Student: Here is the starting binder: QEEIEKYFEEILEDFKENYKEMKEFFEQNSDGGPSKKVQERFLKGAQKRYEEIKKAYEEFQKELKENQ

Its target is a Bacteroidota hypoxanthine phosphoribosyltransferase: MAGNELQNVIKVIDKEFEKFISAGEIQQRIKQIATQMNTELAGKNPVFLCVLNGAFFFASDLLKEIEFPCEISFVKVSSYSGMQSTGQAKTLLGLDENLRGRNVVVLEDIVDTGFTMTKLIEMLLEVGAESVKVATLILKPTALKHKVDLHYTGFEVADDFLVGYGLDYNKQGRNYKHIYKLKSA

This is the structural model for those sequences.
Amino acid sequence: MAGNELQNVIKVIDKEFEKFISAGEIQQRIKQIATQMNTELAGKNPVFLCVLNGAFFFASDLLKEIEFPCEISFVKVSSYSGMQSTGQAKTLLGLDENLRGRNVVVLEDIVDTGFTMTKLIEMLLEVGAESVKVATLILKPTALKHKVDLHYTGFEVADDFLVGYGLDYNKQGRNYKHIYKLKSA
Amino acid sequence: QEEIEKYFEEILEDFKENYKEMKEFFEQNSDGGPSKKVQERFLKGAQKRYEEIKKAYEEFQKELKENQ
Repeated sequence: MAGNELQNVIKVIDKEFEKFISAGEIQQRIKQIATQMNTELAGKNPVFLCVLNGAFFFASDLLKEIEFPCEISFVKVSSYSGMQSTGQAKTLLGLDENLRGRNVVVLEDIVDTGFTMTKLIEMLLEVGAESVKVATLILKPTALKHKVDLHYTGFEVADDFLVGYGLDYNKQGRNYKHIYKLKSA
Repeated sequence: QEEIEKYFEEILEDFKENYKEMKEFFEQNSDGGPSKKVQERFLKGAQKRYEEIKKAYEEFQKELKENQ
């Protein structure tokens, strides 16, 4: 069938999306972020913590440009807020003593309200991380409702709905190398 | 407790789906993509996390049974 990379407009389920940030722009920005990280994080042996489900697109392309020793791990943040308040919940989510004393860099595909990121940062500090830095490919600054100290930001965008490059609509639309935005009616 | 088990099962399923998506992405992205070495690090890292969470879930279930 036609390759995903050739379409300026794609249909995901019941909605149409138009190309918004090209693969070339994404890769160029990722190289810029990596250059900054190679300067700031060398010698710190950080743990890059990739937030499921879509951040691995960003994370894998980022890590090919990283020139210093580092570790990679994965996390899924639960929406169940009660679990976040217990040490047992942290163990169940895999946020345990492996991160104690570590410099952690959280890799996220998108930060909009900041609520999930704020909770993850709190949990990482509670398990004893030495430092927590955040890198997000996409930030929606006008949607932000919680103060989040973002250390590396790929693109600041309006409150558009996005798919591609790990971003999904109902679990579909992730596997495109461009980022697309929902078309205006 | 049933809510915690539900979230464990959802998390484990999401890890399995994400692992499958990673493999598909790496297999389809041959030009300009991550090296085989980077790919192996991601796949091994994801599988290691899955096993760690699965082990934690099994221990949680064992504790629930012992406390009943």

How does the binder sit?

Tutor: Two helices joined by a loop lie across the target. Binder Phe15, Met22, Phe25 and Phe42 cover a hydrophobic patch around target Leu52, Phe56 and Phe74, with polar contacts nearby. Every structure and outcome here comes from prediction, not experiment. Each round mutates the parent, the best binder so far.

Student: What happens to affinity when arginine 49 becomes glutamine?

Tutor: Predicted affinity falls sharply, with no reliable pose. Arg49 hydrogen-bonds to the backbone of target Phe74, Leu93 and Gly94, which the shorter, neutral glutamine probably cannot bridge.

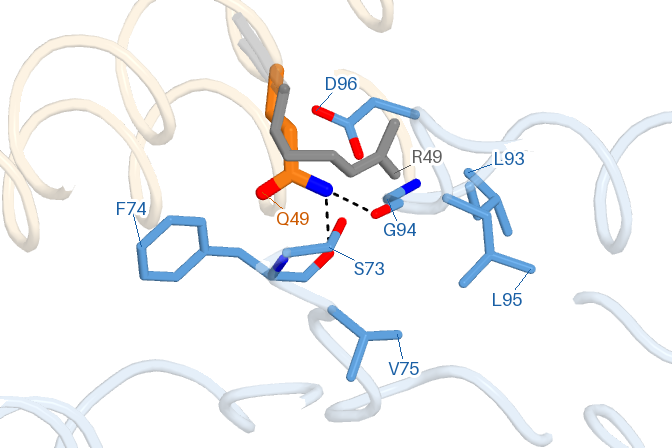
Arginine 49 to glutamine near target Phe74, Leu93 and Gly94, with the old side chain gray, the new orange and the target blue. Dashes in these pictures mark polar contacts in a single prediction; some don't hold up in repeat predictions, and the text doesn't count them.

Student: Tell me whether glycine 33 to lysine affects binding.

Tutor: Modelled binding weakens greatly, and the placement becomes uncertain. Gly33, in the loop, only grazes target Lys64. Lysine might repel that residue or restrict a turn that needs glycine's flexibility.

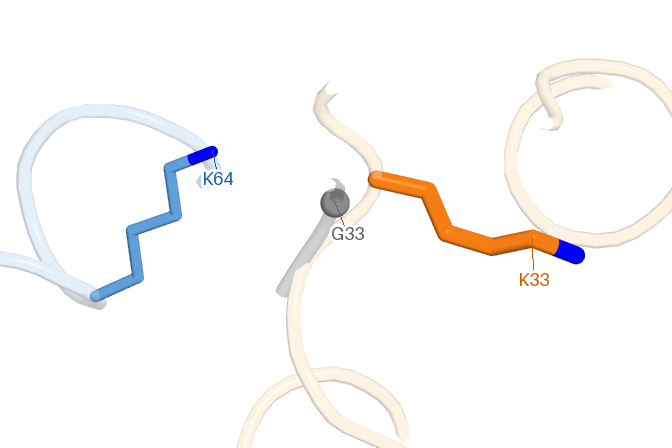
Glycine 33 to lysine beside target Lys64.

Student: Does asparagine 18 to arginine leave binding unchanged?

Tutor: No, predicted binding goes far down, without a dependable pose. Asn18, on the first helix, rests against target Leu52, Asn53 and Phe56, where a long, charged side chain may be hard to bury.

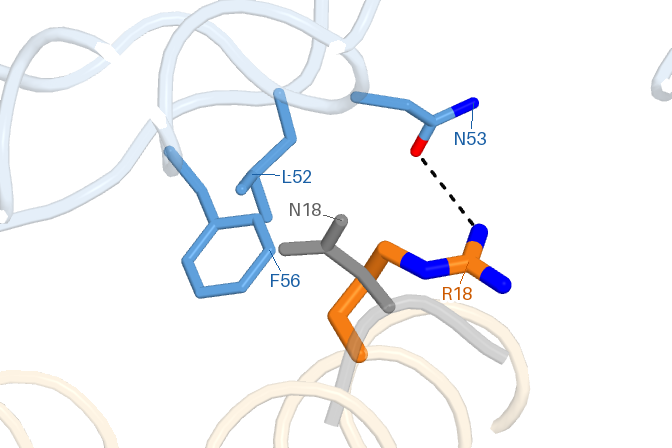
Asparagine 18 to arginine near target Leu52, Asn53 and Phe56.

Student: True or false: combining phenylalanine 8 to leucine, phenylalanine 15 to glutamate, glutamate 17 to aspartate and glycine 45 to asparagine loosens binding.

Tutor: True, greatly, and no convincing complex is predicted. Putting charge where Phe15 meets target Leu52, Phe74 and Val75 is a plausible cause, but the mutations cannot be separated.

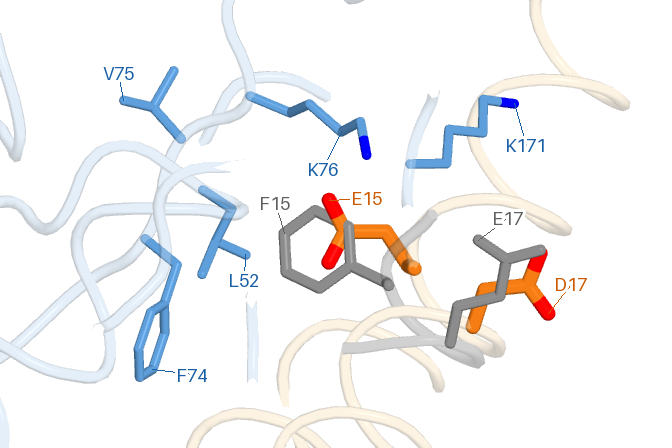
Phenylalanine 15 to glutamate and glutamate 17 to aspartate, with target Leu52, Phe74 and Lys171.

Student: What happens with serine 30 to asparagine plus alanine 56 to proline?

Tutor: Predicted affinity rises, making this the parent. Neither loop position 30 nor helical position 56 makes much contact, before or after. Binder Tyr7 gains target Ser78, and Phe8 gains target Ala89 and Leu93, so the benefit may be indirect.

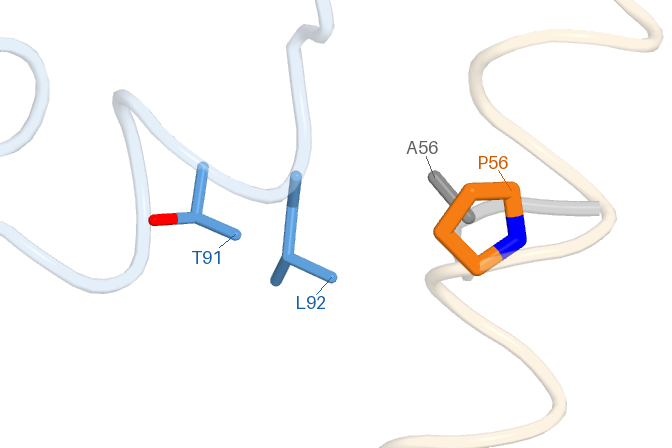
Alanine 56 to proline beside target Thr91 and Leu92.

Student: Tell me whether glutamate 10 to methionine, proline 34 to alanine, phenylalanine 42 to tyrosine and glutamate 52 to isoleucine together affect binding.

Tutor: Computed binding weakens greatly, leaving no trustworthy pose. Phe42 nestles among target Ala59, Leu63, Ile72 and Phe74, where a hydroxyl might lack room or a partner, though the other mutations could contribute.

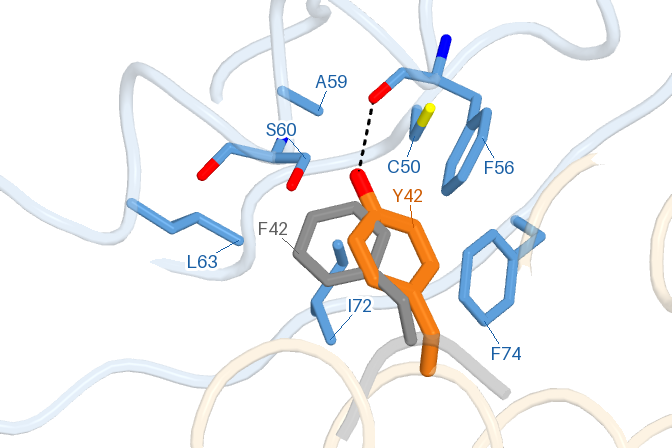
Phenylalanine 42 to tyrosine among target Ala59, Leu63, Ile72 and Phe74.

Student: Do phenylalanine 8 to tyrosine and glutamate 21 to methionine leave binding unchanged?

Tutor: No, predicted binding goes down. Tyr8 keeps target Leu92 but loses Ala89 and Leu93. Met21 touches target Asn53, Phe56 and Arg174 but cannot make glutamate's salt bridge to that arginine. Either loss could matter.

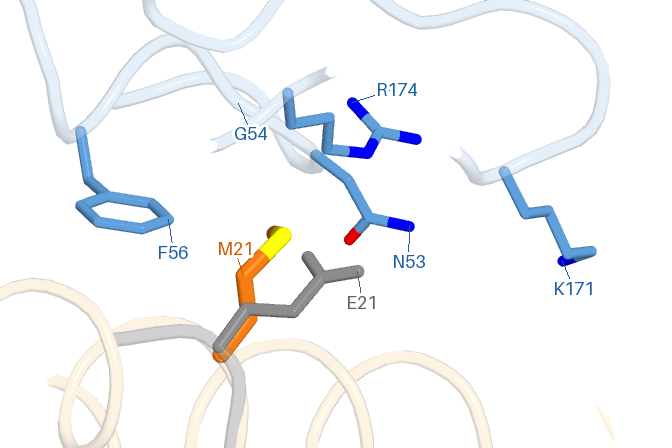
Glutamate 21 to methionine near target Asn53, Phe56 and Arg174.

Student: True or false: the phenylalanine 15 to tyrosine variant binds less tightly than the parent.

Tutor: True, it is predicted to bind far less tightly. Tyr15 keeps target Leu52 and hydrogen-bonds to the backbone of target Lys76, but loses target Phe74. The new bond apparently cannot repay the lost aromatic packing.

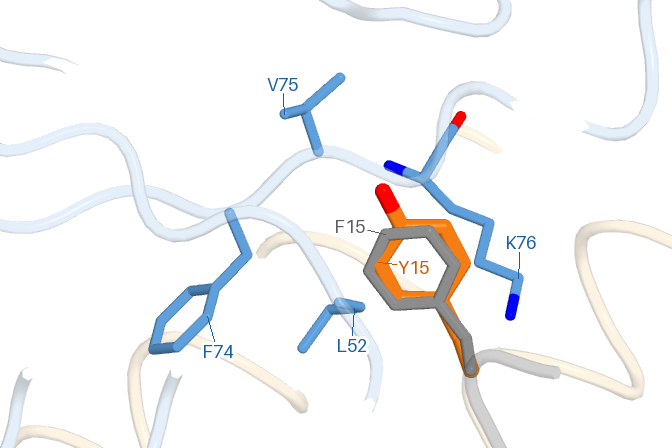
Phenylalanine 15 to tyrosine among target Leu52, Phe74 and Lys76.

Student: What happens when proline 34 becomes lysine?

Tutor: Predicted affinity holds about steady, and the parent stays. Pro34's contact with target Ser60 goes, as does binder Gly32's hydrogen bond to target Lys64. Binder Ser35 now bonds to that lysine and Val38 touches both target residues, perhaps compensating.

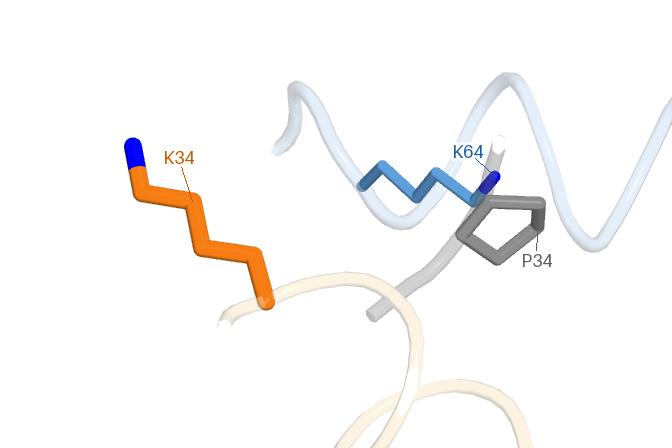
Proline 34 to lysine near target Lys64, with the old binder laid onto the new pose.

Student: Tell me whether phenylalanine 42 to methionine affects binding.

Tutor: It seems to: modelled binding improves, and Met42 is carried forward. From the second helix it keeps target Ala59, Ser60, Leu63, Ile72 and Phe74 and adds Phe56. A flexible hydrophobic chain probably fits this pocket better than a rigid ring.

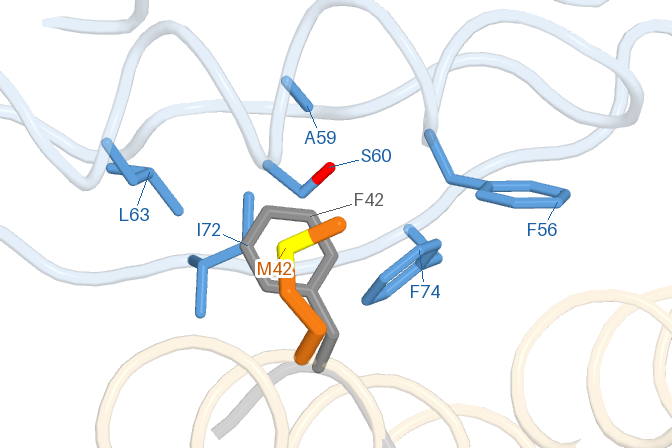
Phenylalanine 42 to methionine among target Phe56, Leu63, Ile72 and Phe74.

Student: Do phenylalanine 15 to methionine and tyrosine 57 to histidine leave binding unchanged?

Tutor: No, predicted binding goes far down. Met15 retains target Leu52 but loses Phe74 and Val75, while position 57 loses a faint contact with target Leu92. As with Tyr15, leaving target Phe74 may be costly, though His57 could share the blame.

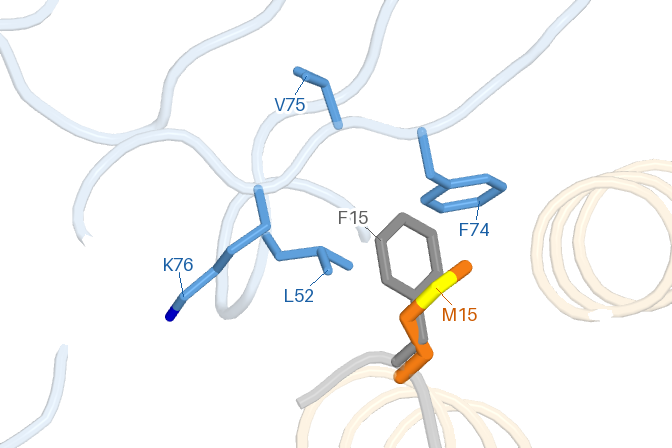
Phenylalanine 15 to methionine near target Leu52, Phe74 and Val75.

Student: True or false: combining glutamate 10 to tyrosine, methionine 22 to phenylalanine, alanine 46 to methionine and glutamate 52 to serine loosens binding.

Tutor: True, by a wide predicted margin, with the pose unresolved. Met22 and Ala46 both adjoin target Phe74, so enlarging them may crowd it. Glu52's hydrogen bond to target Asn98 is also at risk.

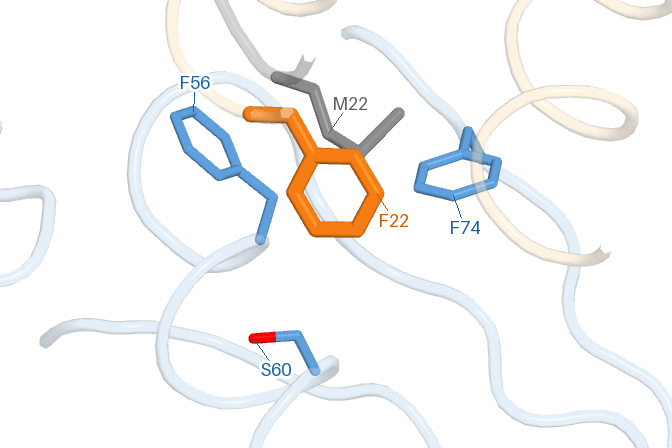
Methionine 22 to phenylalanine near target Phe56, Ser60 and Phe74.

Student: What happens with asparagine 18 to glutamine plus arginine 49 to glutamine?

Tutor: Predicted affinity falls. Gln18 keeps target Leu52 and adds Phe56 and Phe74, but Gln49 trades arginine's bonds to the backbone of target Phe74 and Leu93 for a bond to Ser73. Since Gln49 also hurt alone, it is the likelier cause.

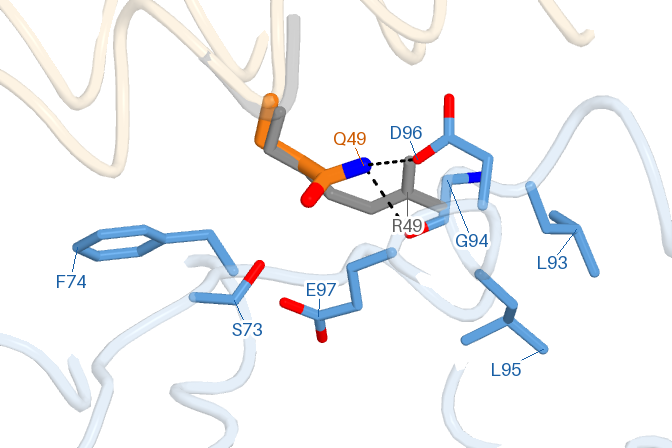
Arginine 49 to glutamine near target Ser73, Phe74 and Leu93.

Student: Tell me whether phenylalanine 25 to arginine, arginine 41 to glutamine, isoleucine 53 to valine and phenylalanine 60 to alanine together affect binding.

Tutor: Modelled binding weakens greatly, and no pose is credible. Phe25's ring meets target Phe56 and Phe57, Arg41 bonds to the backbone of target Cys70, and Phe60 covers target Leu92. Losing any of these could be responsible.

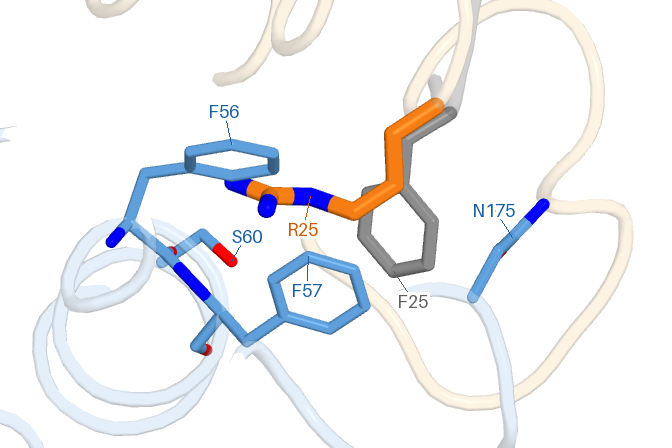
Phenylalanine 25 to arginine near target Phe56 and Phe57, with the variant laid onto the parent's pose.

Student: Do aspartate 14 to glutamine, proline 34 to alanine, methionine 42 to valine and glutamate 52 to tyrosine leave binding unchanged?

Tutor: No, predicted binding goes far down, with no settled placement. Gln14 cannot keep aspartate's salt bridge to target Lys76, and valine may underfill Met42's pocket, but neither effect is isolated.

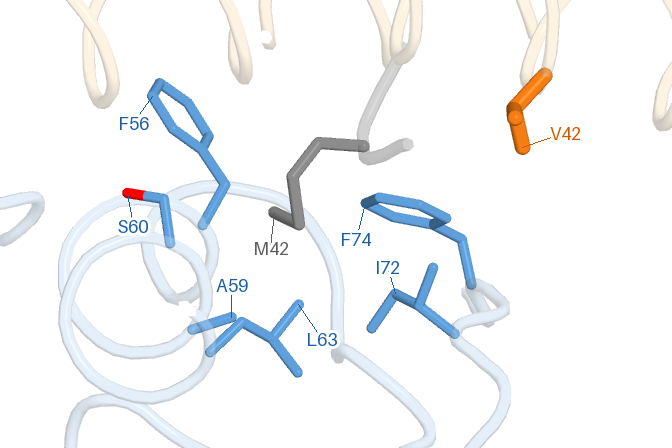
Methionine 42 to valine near target Phe56, Leu63 and Phe74, with the variant laid onto the parent's pose.

Student: True or false: the tyrosine 7 to glutamate variant binds less tightly than the parent.

Tutor: False; predicted binding is roughly equal, so the parent stays. Glu7 keeps target Met83 and exchanges Ser78 for Tyr80. This end of the first helix may be exposed enough to tolerate charge.

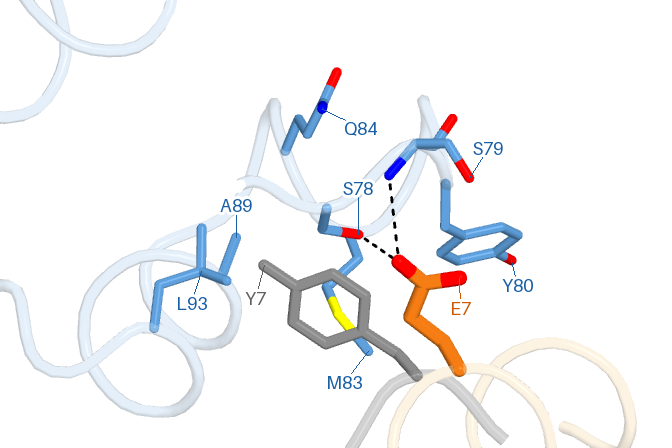
Tyrosine 7 to glutamate near target Ser78, Tyr80 and Met83.

Student: What happens with isoleucine 11 to valine, asparagine 18 to glutamine, glycine 45 to alanine and alanine 46 to asparagine?

Tutor: Predicted affinity rises, and this becomes the parent. Gln18 again reaches target Phe56 and Phe74, and Ala45 rests against target Ile72 and Phe74, which glycine only brushed. Val11 and Asn46 maintain contact with target Lys76 and Phe74, respectively. Snugger packing may explain the gain, but no single mutation earns the credit.

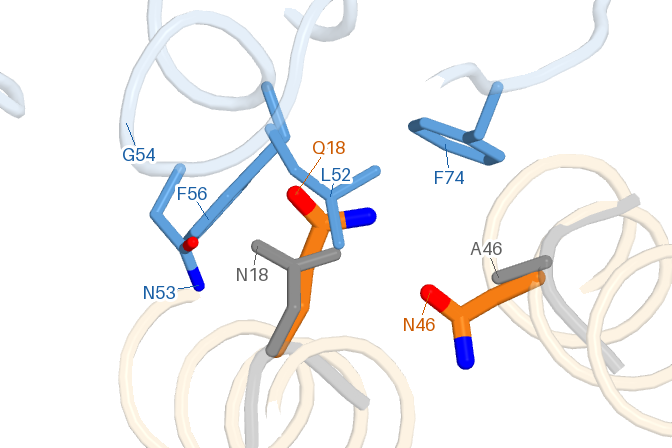
Asparagine 18 to glutamine and alanine 46 to asparagine, with target Leu52, Phe56 and Phe74.

Student: Tell me whether glutamine 18 to methionine affects binding.

Tutor: It seems to: computed binding weakens. Met18 keeps glutamine's neighbors and adds target Asn53, while binder Val38 loses target Lys64 and Met42 loses target Ile72. The local contacts don't explain the drop; with arginine also unfavorable, this site may prefer a neutral amide.

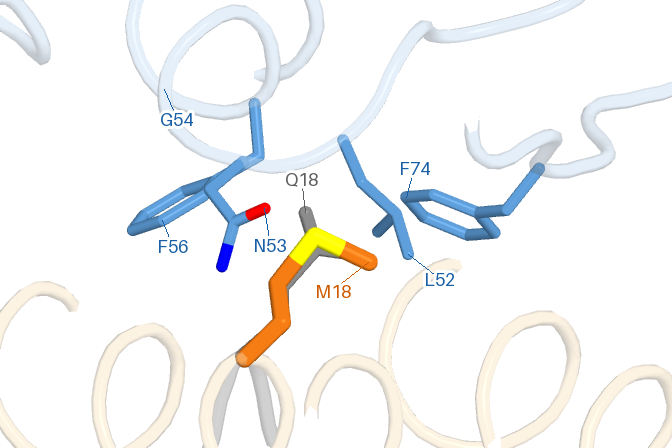
Glutamine 18 to methionine among target Leu52, Asn53, Phe56 and Phe74.

Student: Which design is best overall?

Tutor: The one carrying Val11, Gln18, Asn30, Met42, Ala45, Asn46 and Pro56, predicted to bind far better than the start, with a confidently modelled interface: QEEIEKYFEEVLEDFKEQYKEMKEFFEQNNDGGPSKKVQERMLKANQKRYEEIKKPYEEFQKELKENQ

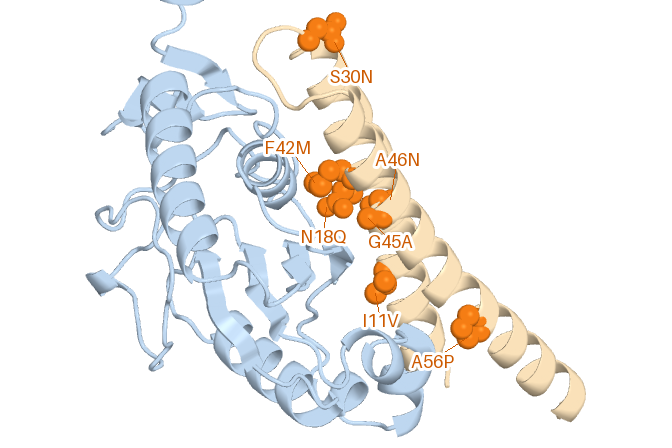
The final complex, with the target pale blue, the binder pale orange and side chains that differ from the start as orange spheres.

Student: So what does this target want?

Tutor: The predictions favor close packing around target Phe56 and Phe74, and long reach to the nearby backbone. The clearest binder preferences are phenylalanine at 15, flexible methionine at 42, arginine at 49 and glycine at 33. Position 18 favors a neutral amide, with glutamine in the best design.

Combined mutations suggest, less firmly, keeping hydrophobic Phe8, Met22 and Phe25, small Ala45, Arg41's backbone bond, and the salt bridges from Asp14 and Glu21 to target Lys76 and Arg174. Positions 7 and 34 each tolerate a charged replacement.

The predictions disfavor a hydroxyl at 15, arginine or methionine at 18, lysine at 33 and glutamine at 49, and they caution against adding a contact at the expense of existing ones with target Phe74.